Designing an antibody Fv against 4a-hydroxytetrahydrobiopterin dehydratase

The target is 4a-hydroxytetrahydrobiopterin dehydratase from Aliicoccus persicus.

Target sequence: MSVMEQVKKLEDKDWVLKNDDLIVKKFTFENHLDGANFAKKVSVYAEAVIHHPEIRIGYKEVTVGWRTYSEDGLTEKDVAGAKATDRLFKVMF

Starting design: VH: EVQLVESGGGLIQPGGSLRLSCAASGLTFSKSYMSWVRQAPGKGLEWVSVIQDNGNTHYADSVKGRFTISRDNSKNTLYLQMNSLRAEDTAVYYCARKSFGFDSWGQGTLVTVSS VL: DIQMTQSPSSLSASVGDRVTITCQASQDVSIVLNWYQQKPGKAPKLLIYDAETLQTGVPSRFSGSGSGTDFTFTISSLQPEDIATYYCQQIDEYPLTFGQGTRLEIK

This is the structural model for those sequences.
Amino acid sequence: MSVMEQVKKLEDKDWVLKNDDLIVKKFTFENHLDGANFAKKVSVYAEAVIHHPEIRIGYKEVTVGWRTYSEDGLTEKDVAGAKATDRLFKVMF
Amino acid sequence: EVQLVESGGGLIQPGGSLRLSCAASGLTFSKSYMSWVRQAPGKGLEWVSVIQDNGNTHYADSVKGRFTISRDNSKNTLYLQMNSLRAEDTAVYYCARKSFGFDSWGQGTLVTVSS
Amino acid sequence: DIQMTQSPSSLSASVGDRVTITCQASQDVSIVLNWYQQKPGKAPKLLIYDAETLQTGVPSRFSGSGSGTDFTFTISSLQPEDIATYYCQQIDEYPLTFGQGTRLEIK
């Protein structure tokens, strides 16, 4: 299954493809600290797998974006990161 | 196709030194985390060391202070300098690329430390 | 250091059987748990990363699950070529550690 076929499956999980090189999802929380703790868990994962997302922490929401700067588009690393982000959210909440 | 080929294994006496090499191709070596993993005969896998793309290193406690991991990006080559060798260092030594897991491995090179 | 404990240490099963191997971490390793297959005389092969994601080219009969400290590896229908030793590995923190391995044989 190609990377783009996998990205289309992620769109069913509310990930949004932007500019063919970034997949983004917004997560919402009952309180602000849950969002901050989630962002930290995603960051710990990123360090372990050596692939890092853009994370924006807003009030009771966190936006996570995955891309591979060294490539001309998304890679399997970005798909794996998106899947891991969803699993971390599910495990925590 | 990623290829990793280890060399430099052999028989050495306790207290001796040996340097292993791993020639890499089919990857962007300078951007890769590279690792050594060893396996004593009939035993399980033991992580030995990693070197990051920025040159930072980590070691298993069993080898810290005796082994030095290094890389030469101009030659796409990973090294393991092993000093003060002990009988318990006897193993097949694998070169591996670390990503989400160790997704590429060499064939291994045997190091035997024996009197 | 995070100790990884696999169960069982060895097992025999028939072709077509469902096979389950467990891995327990001595502390929370999140989802960063890998599974490897090693056939005799060969280097290990990565099968699963992030606890449940199949490496490219790995047959769909292999699967993984779990998070935190308890992880499971499953072969849904054992094939003759699955004779191997299987290892789990955490990469959450250094030193990176493997389980002791599970030797799988066909009856």

The site is mostly helical, comprising Lys41, Val44, Tyr45, Glu47, Ala48, Val49, Arg87, Leu88 and Val91, plus Ile50 in a loop. Binder residues are marked VH (heavy chain) or VL (light chain), unmarked residues belong to the target, and numbering is sequential along each chain. Each variant is built from and compared with the working design, the best so far. All structures and binding effects are computed, and none has been tested experimentally.

1. Is my colleague right that mutating VH serine 99 to leucine and VL glutamate 52 to tyrosine weakens binding? Prediction: yes, greatly. No reliable complex emerges. VL Glu52 forms a salt bridge with Arg87 that tyrosine cannot replace, while VH Ser99 only grazes the target. Either mutation could be responsible.

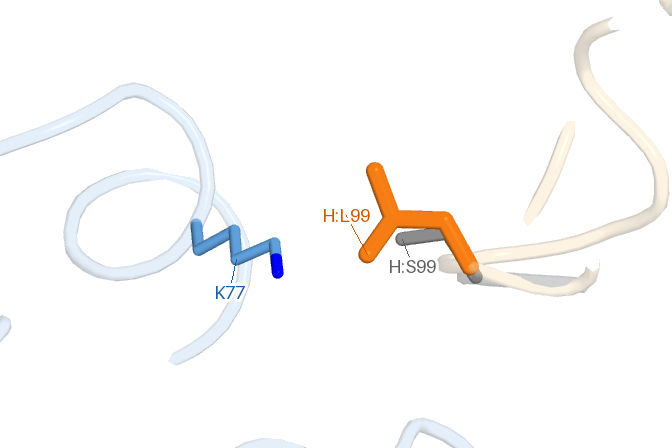
VH serine 99 to leucine near Lys77, overlaid on the earlier pose, with the old side chain gray, the new one orange and target residues blue. These views use one predicted model apiece and draw its polar contacts as dashes; the text goes by what most predictions agree on, which may be fewer bonds.

2. True or false: mutating VH lysine 98 to tryptophan, VL isoleucine 31 to methionine and VL valine 32 to methionine loosens binding. Prediction: true, by a wide margin. The model finds no convincing placement. The mutations disturb both the VH Lys98 hydrogen bond to the Ala48 backbone and the VL residues resting against Tyr45, so their effects cannot be separated.

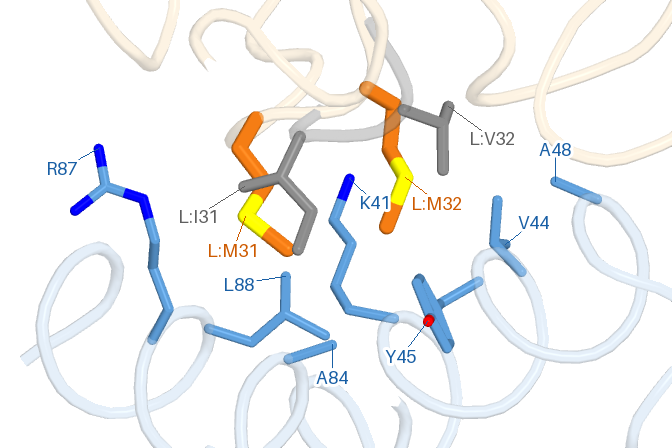
VL isoleucine 31 and valine 32, each to methionine, with Tyr45, Ala48, Arg87 and Leu88.

3. What is the binding verdict on VL aspartate 92 to asparagine? Prediction: favorable, with stronger binding. Both side chains merely brush Val44 and Ala48, so contacts do not explain the gain. Shedding a charge beside these nonpolar residues may help. This variant becomes the working design.

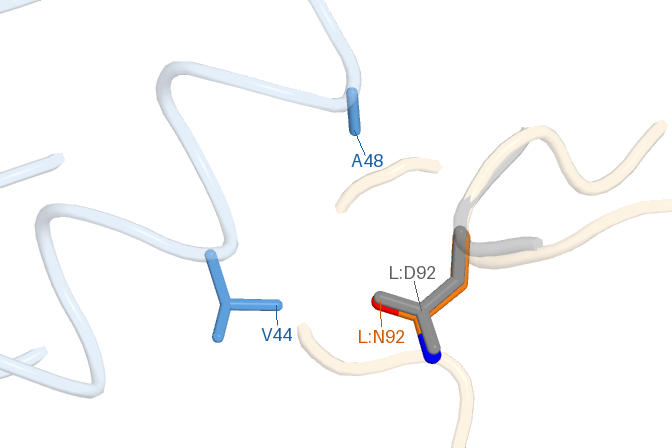
VL aspartate 92 to asparagine, with Val44 and Ala48.

4. A colleague expects VH phenylalanine 100 to asparagine to bind more poorly. Is that so? Prediction: yes, binding weakens. The ring lies against Val49, His51, Lys77 and Ala80, whereas the smaller, polar asparagine keeps only Val49. Lost packing is the likely cost.

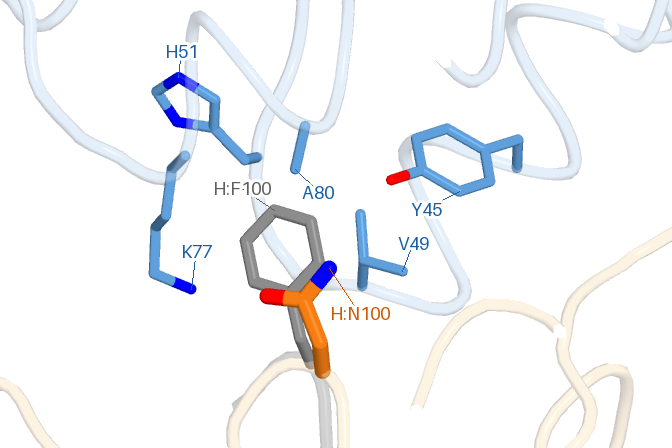
VH phenylalanine 100 to asparagine, with Val49, His51, Lys77 and Ala80.

5. True or false: the VL tyrosine 49 to aspartate variant binds less tightly. Prediction: true, far less tightly. Its position on the target becomes uncertain. This framework tyrosine makes only slight contact with Ala80 in the working design, too little to explain the loss. It may instead support the neighboring binding loops.

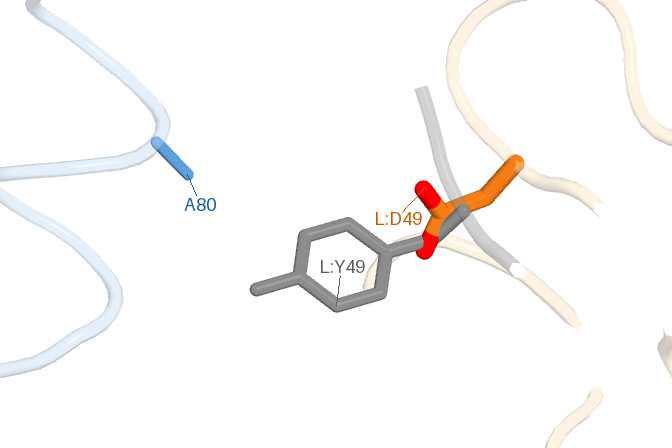
VL tyrosine 49 to aspartate, with Ala80.

6. What is the verdict on VH serine 99 to arginine, VL valine 32 to isoleucine and VL threonine 56 to serine? Prediction: unfavorable, with weaker binding. VL Ile32 adds Val44 to its contacts, and VL Ser67 reaches Val91. However, VH Phe100 loses His51, and glancing contacts fall away at VH 99 and VL 56. The added packing apparently does not compensate.

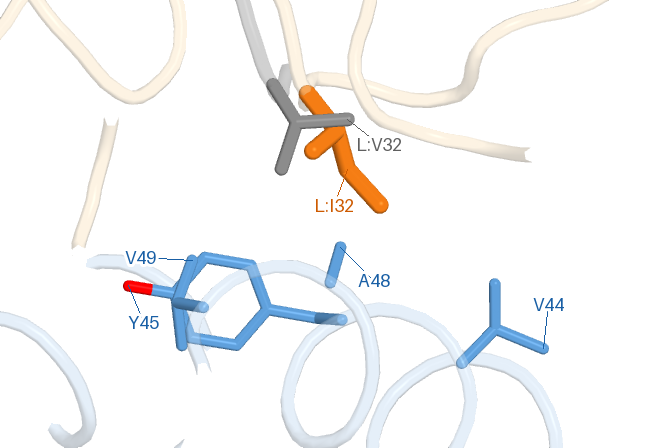
VL valine 32 to isoleucine, with Val44, Tyr45, Ala48 and Val49.

7. Does mutating VH tyrosine 33 to phenylalanine and VH phenylalanine 100 to tyrosine impair binding, as my colleague thinks? Prediction: yes, it does. VH Phe33 still rests on target Ile50, and VH Tyr100 gains a hydrogen bond to the Lys77 backbone. Yet VH Tyr100 loses His51, and VH Lys98 no longer lies against target Ile50. One new hydrogen bond need not improve an interface.

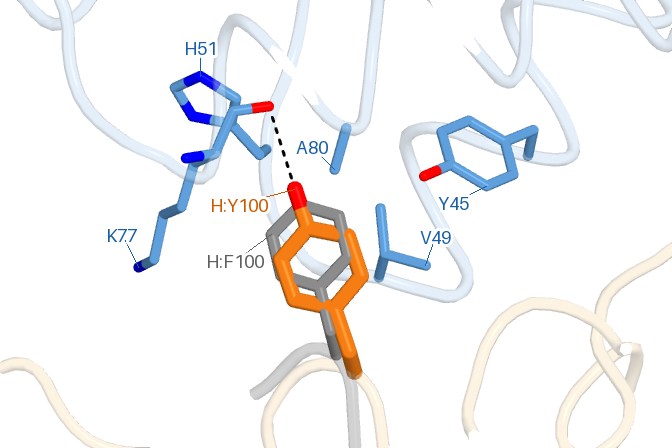
VH phenylalanine 100 to tyrosine, with Val49, His51, Lys77 and Ala80.

8. True or false: mutating VH serine 99 to threonine, VL tyrosine 49 to leucine and VL alanine 51 to leucine reduces affinity. Prediction: true, sharply. No dependable binding arrangement is found. All three original residues sit at the fringe of contact. Crowding from the enlarged side chains or loss of the framework ring could be the cause.

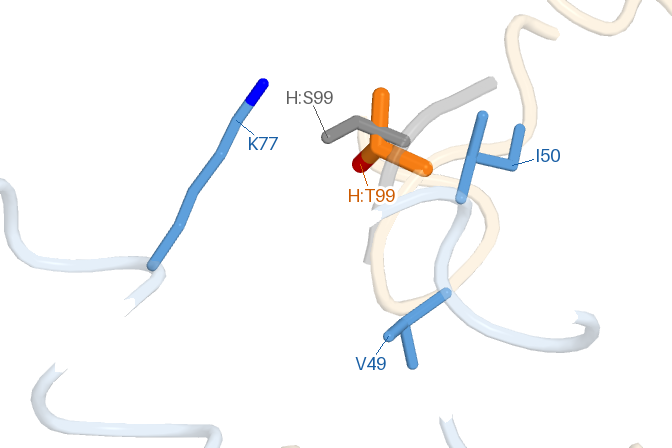
VH serine 99 to threonine, with target Val49, Ile50 and Lys77.

9. What is the verdict on VH phenylalanine 100 to asparagine with VL aspartate 50 to isoleucine? Prediction: favorable, with tighter binding. VL Ile50 gives up the aspartate's hydrogen bond to Tyr45 but packs against both Tyr45 and Val49, and its backbone bonds to Arg87. VH Lys98 gains a bond to the Glu47 backbone and VL Val32 reaches Val44, although VL Ile31 loses Tyr45 and Ala84. Since VH Asn100 alone is unfavorable in variant 4, the isoleucine probably drives the gain by matching a nonpolar patch. Both mutations are carried forward.

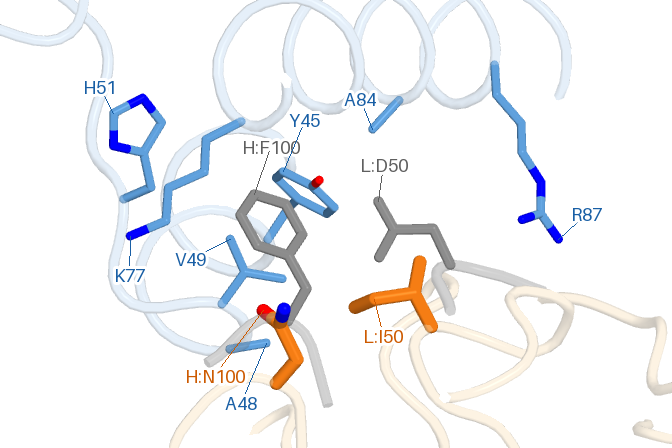
VL aspartate 50 to isoleucine and VH phenylalanine 100 to asparagine, with Tyr45, Val49, His51 and Arg87.

10. My colleague suspects that VH tyrosine 33 to asparagine with VL glutamate 52 to asparagine binds more poorly. Do you agree? Prediction: yes, much more poorly. The complex cannot be modeled reliably. In the working design, VH Tyr33 now hydrogen bonds to Glu47 while covering target Ile50, and VL Glu52 pairs with Arg87. Short, neutral asparagines probably fill neither role.

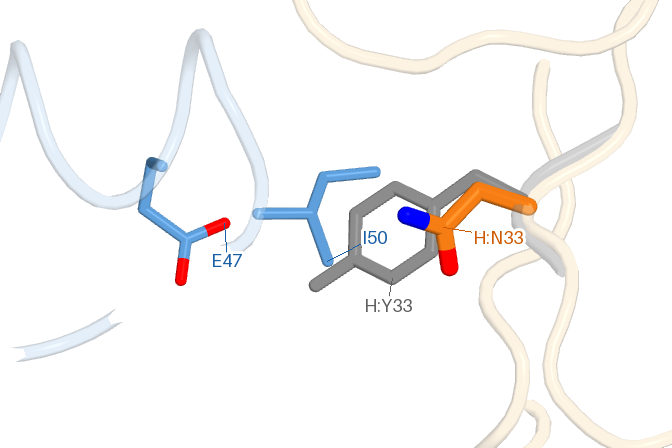
VH tyrosine 33 to asparagine, overlaid on the earlier pose, with target Glu47 and Ile50.

11. True or false: VL glutamine 55 to glutamate loosens binding. Prediction: false; binding is roughly equal. Neither residue makes lasting contact with the target, and VH Asn100 slips off Val49 at no evident cost. The working design is unchanged.

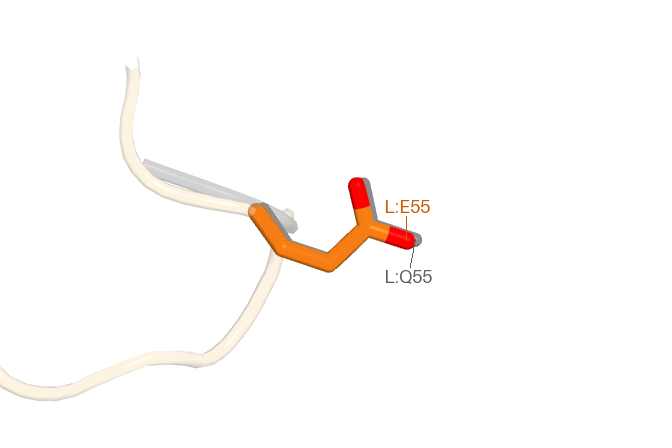
VL glutamine 55 to glutamate, with no target residue close enough to draw.

12. What is the verdict on VH tyrosine 33 to leucine, VL aspartate 28 to glutamine and VL glutamate 52 to isoleucine? Prediction: unfavorable, with much weaker binding. No trustworthy complex results. The mutations remove the groups that hydrogen bond to Glu47 and form salt bridges with Lys41 and Arg87, respectively. These polar links probably help anchor the binder, though their individual worth is unresolved.

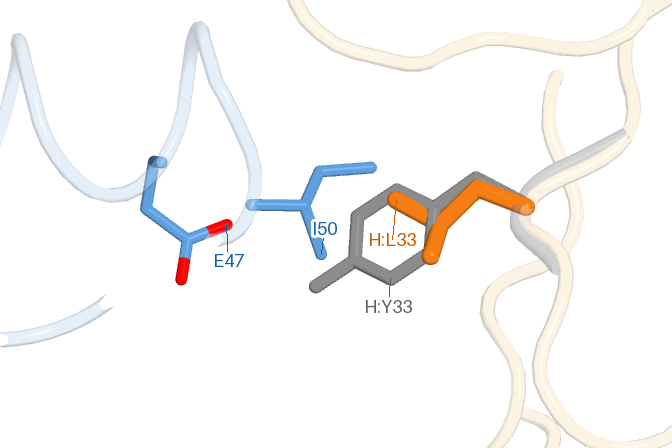
VH tyrosine 33 to leucine, overlaid on the earlier pose, with target Glu47 and Ile50.

13. Is my colleague right to expect poorer binding from VH phenylalanine 102 to leucine, VL glutamine 55 to glutamate and VL glutamate 93 to glutamine? Prediction: no, binding is stronger. None of these positions steadily touches the target. Backbone hydrogen bonds from VH Lys98 to Glu47 and from VL Gly66 to Arg87 even disappear, so contacts do not account for the gain. VL Glu55 alone is neutral in variant 11, which suggests the other mutations or the combination. All three join the working design.

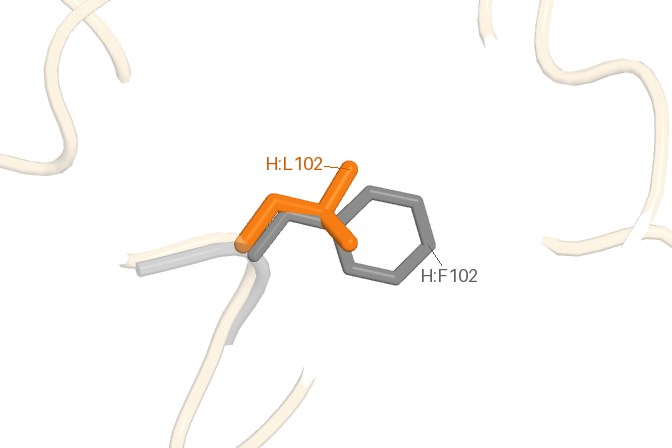
VH phenylalanine 102 to leucine, with no target residue close enough to draw.

14. True or false: VH lysine 98 to methionine with VH serine 99 to phenylalanine binds less tightly. Prediction: true, it binds less tightly. Methionine lacks the amine that bonds to the Ala48 backbone and only skims Glu47 and target Ile50. VH Phe99 settles against Lys77, apparently without making up the loss.

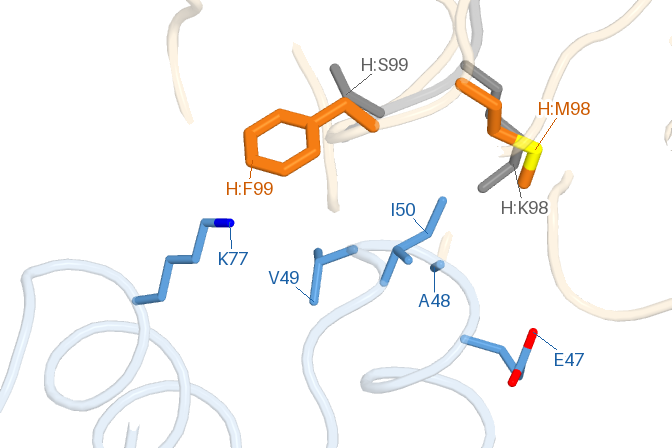
VH lysine 98 to methionine and serine 99 to phenylalanine, with target Glu47, Ala48, Ile50 and Lys77.

15. What is the verdict on VH tyrosine 33 to arginine? Prediction: unfavorable, with far weaker binding. Arginine turns the hydrogen bond with Glu47 into a salt bridge and still contacts target Ile50, so the contacts leave the loss unexplained. A rigid ring may fit here better than a flexible, charged chain.

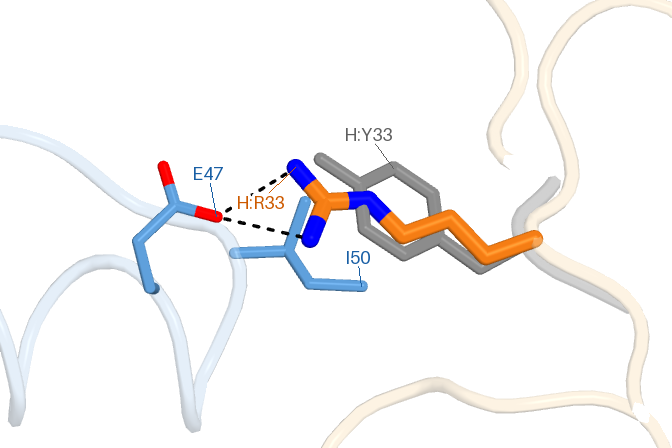
VH tyrosine 33 to arginine, with target Glu47 and Ile50.

16. A colleague thinks VL isoleucine 50 to serine weakens binding. Is that true? Prediction: yes, it does. Serine scarcely reaches Tyr45, Val49 or Arg87, and the backbone bond to Arg87 is lost. VL Val32 picks up Tyr45 and VL Gly66 bonds to Arg87, but binding still falls. As in variant 9, nonpolar bulk seems to suit this position.

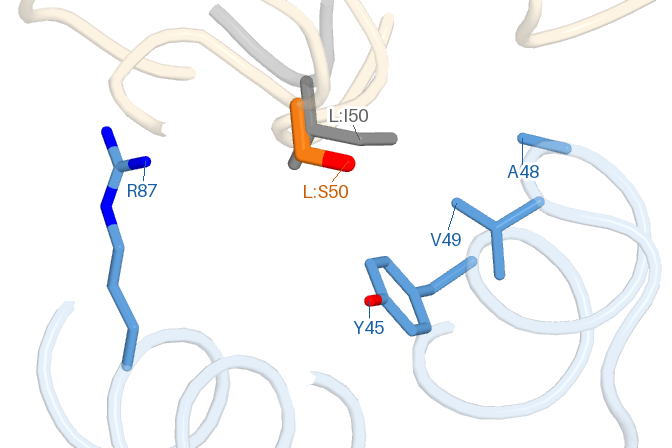
VL isoleucine 50 to serine, with Tyr45, Ala48, Val49 and Arg87.

The best design is variant 13, which has a confidently modeled interface and is predicted to bind far better than the start. It carries VH Asn100 and Leu102, and VL Ile50, Glu55, Asn92 and Gln93.

Final design: VH: EVQLVESGGGLIQPGGSLRLSCAASGLTFSKSYMSWVRQAPGKGLEWVSVIQDNGNTHYADSVKGRFTISRDNSKNTLYLQMNSLRAEDTAVYYCARKSNGLDSWGQGTLVTVSS VL: DIQMTQSPSSLSASVGDRVTITCQASQDVSIVLNWYQQKPGKAPKLLIYIAETLETGVPSRFSGSGSGTDFTFTISSLQPEDIATYYCQQINQYPLTFGQGTRLEIK

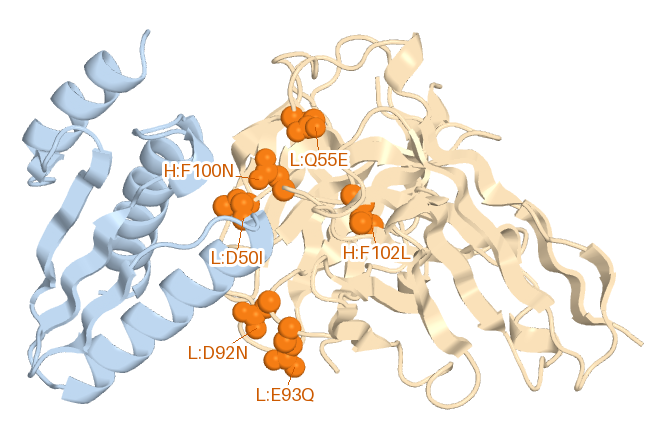
The final complex, with the target pale blue, the binder pale orange and side chains that differ from the start as orange spheres.

The predictions favor a nonpolar center held by polar links. At the center, VL 50 needs a hydrophobic side chain such as isoleucine against Tyr45 and Val49. Around it, branched nonpolar residues cover the helices: VL Ile31 on Arg87 and Leu88, VL Val32 on Val44 and Ala48, and VL Ile91 on Ala48. Tyrosine at VH 33 serves both Glu47 and target Ile50, and neutral asparagine is preferred to aspartate at VL 92.

The models also favor keeping VH Lys98 for the Ala48 backbone, and acidic residues at VL 28 and VL 52 for Lys41 and Arg87, although these are only changed alongside other positions. They disfavor arginine at VH 33, aspartate at VL 49, and serine or aspartate at VL 50. Enlarging VH Ser99 also looks risky, since every combination that does so is predicted to bind more weakly.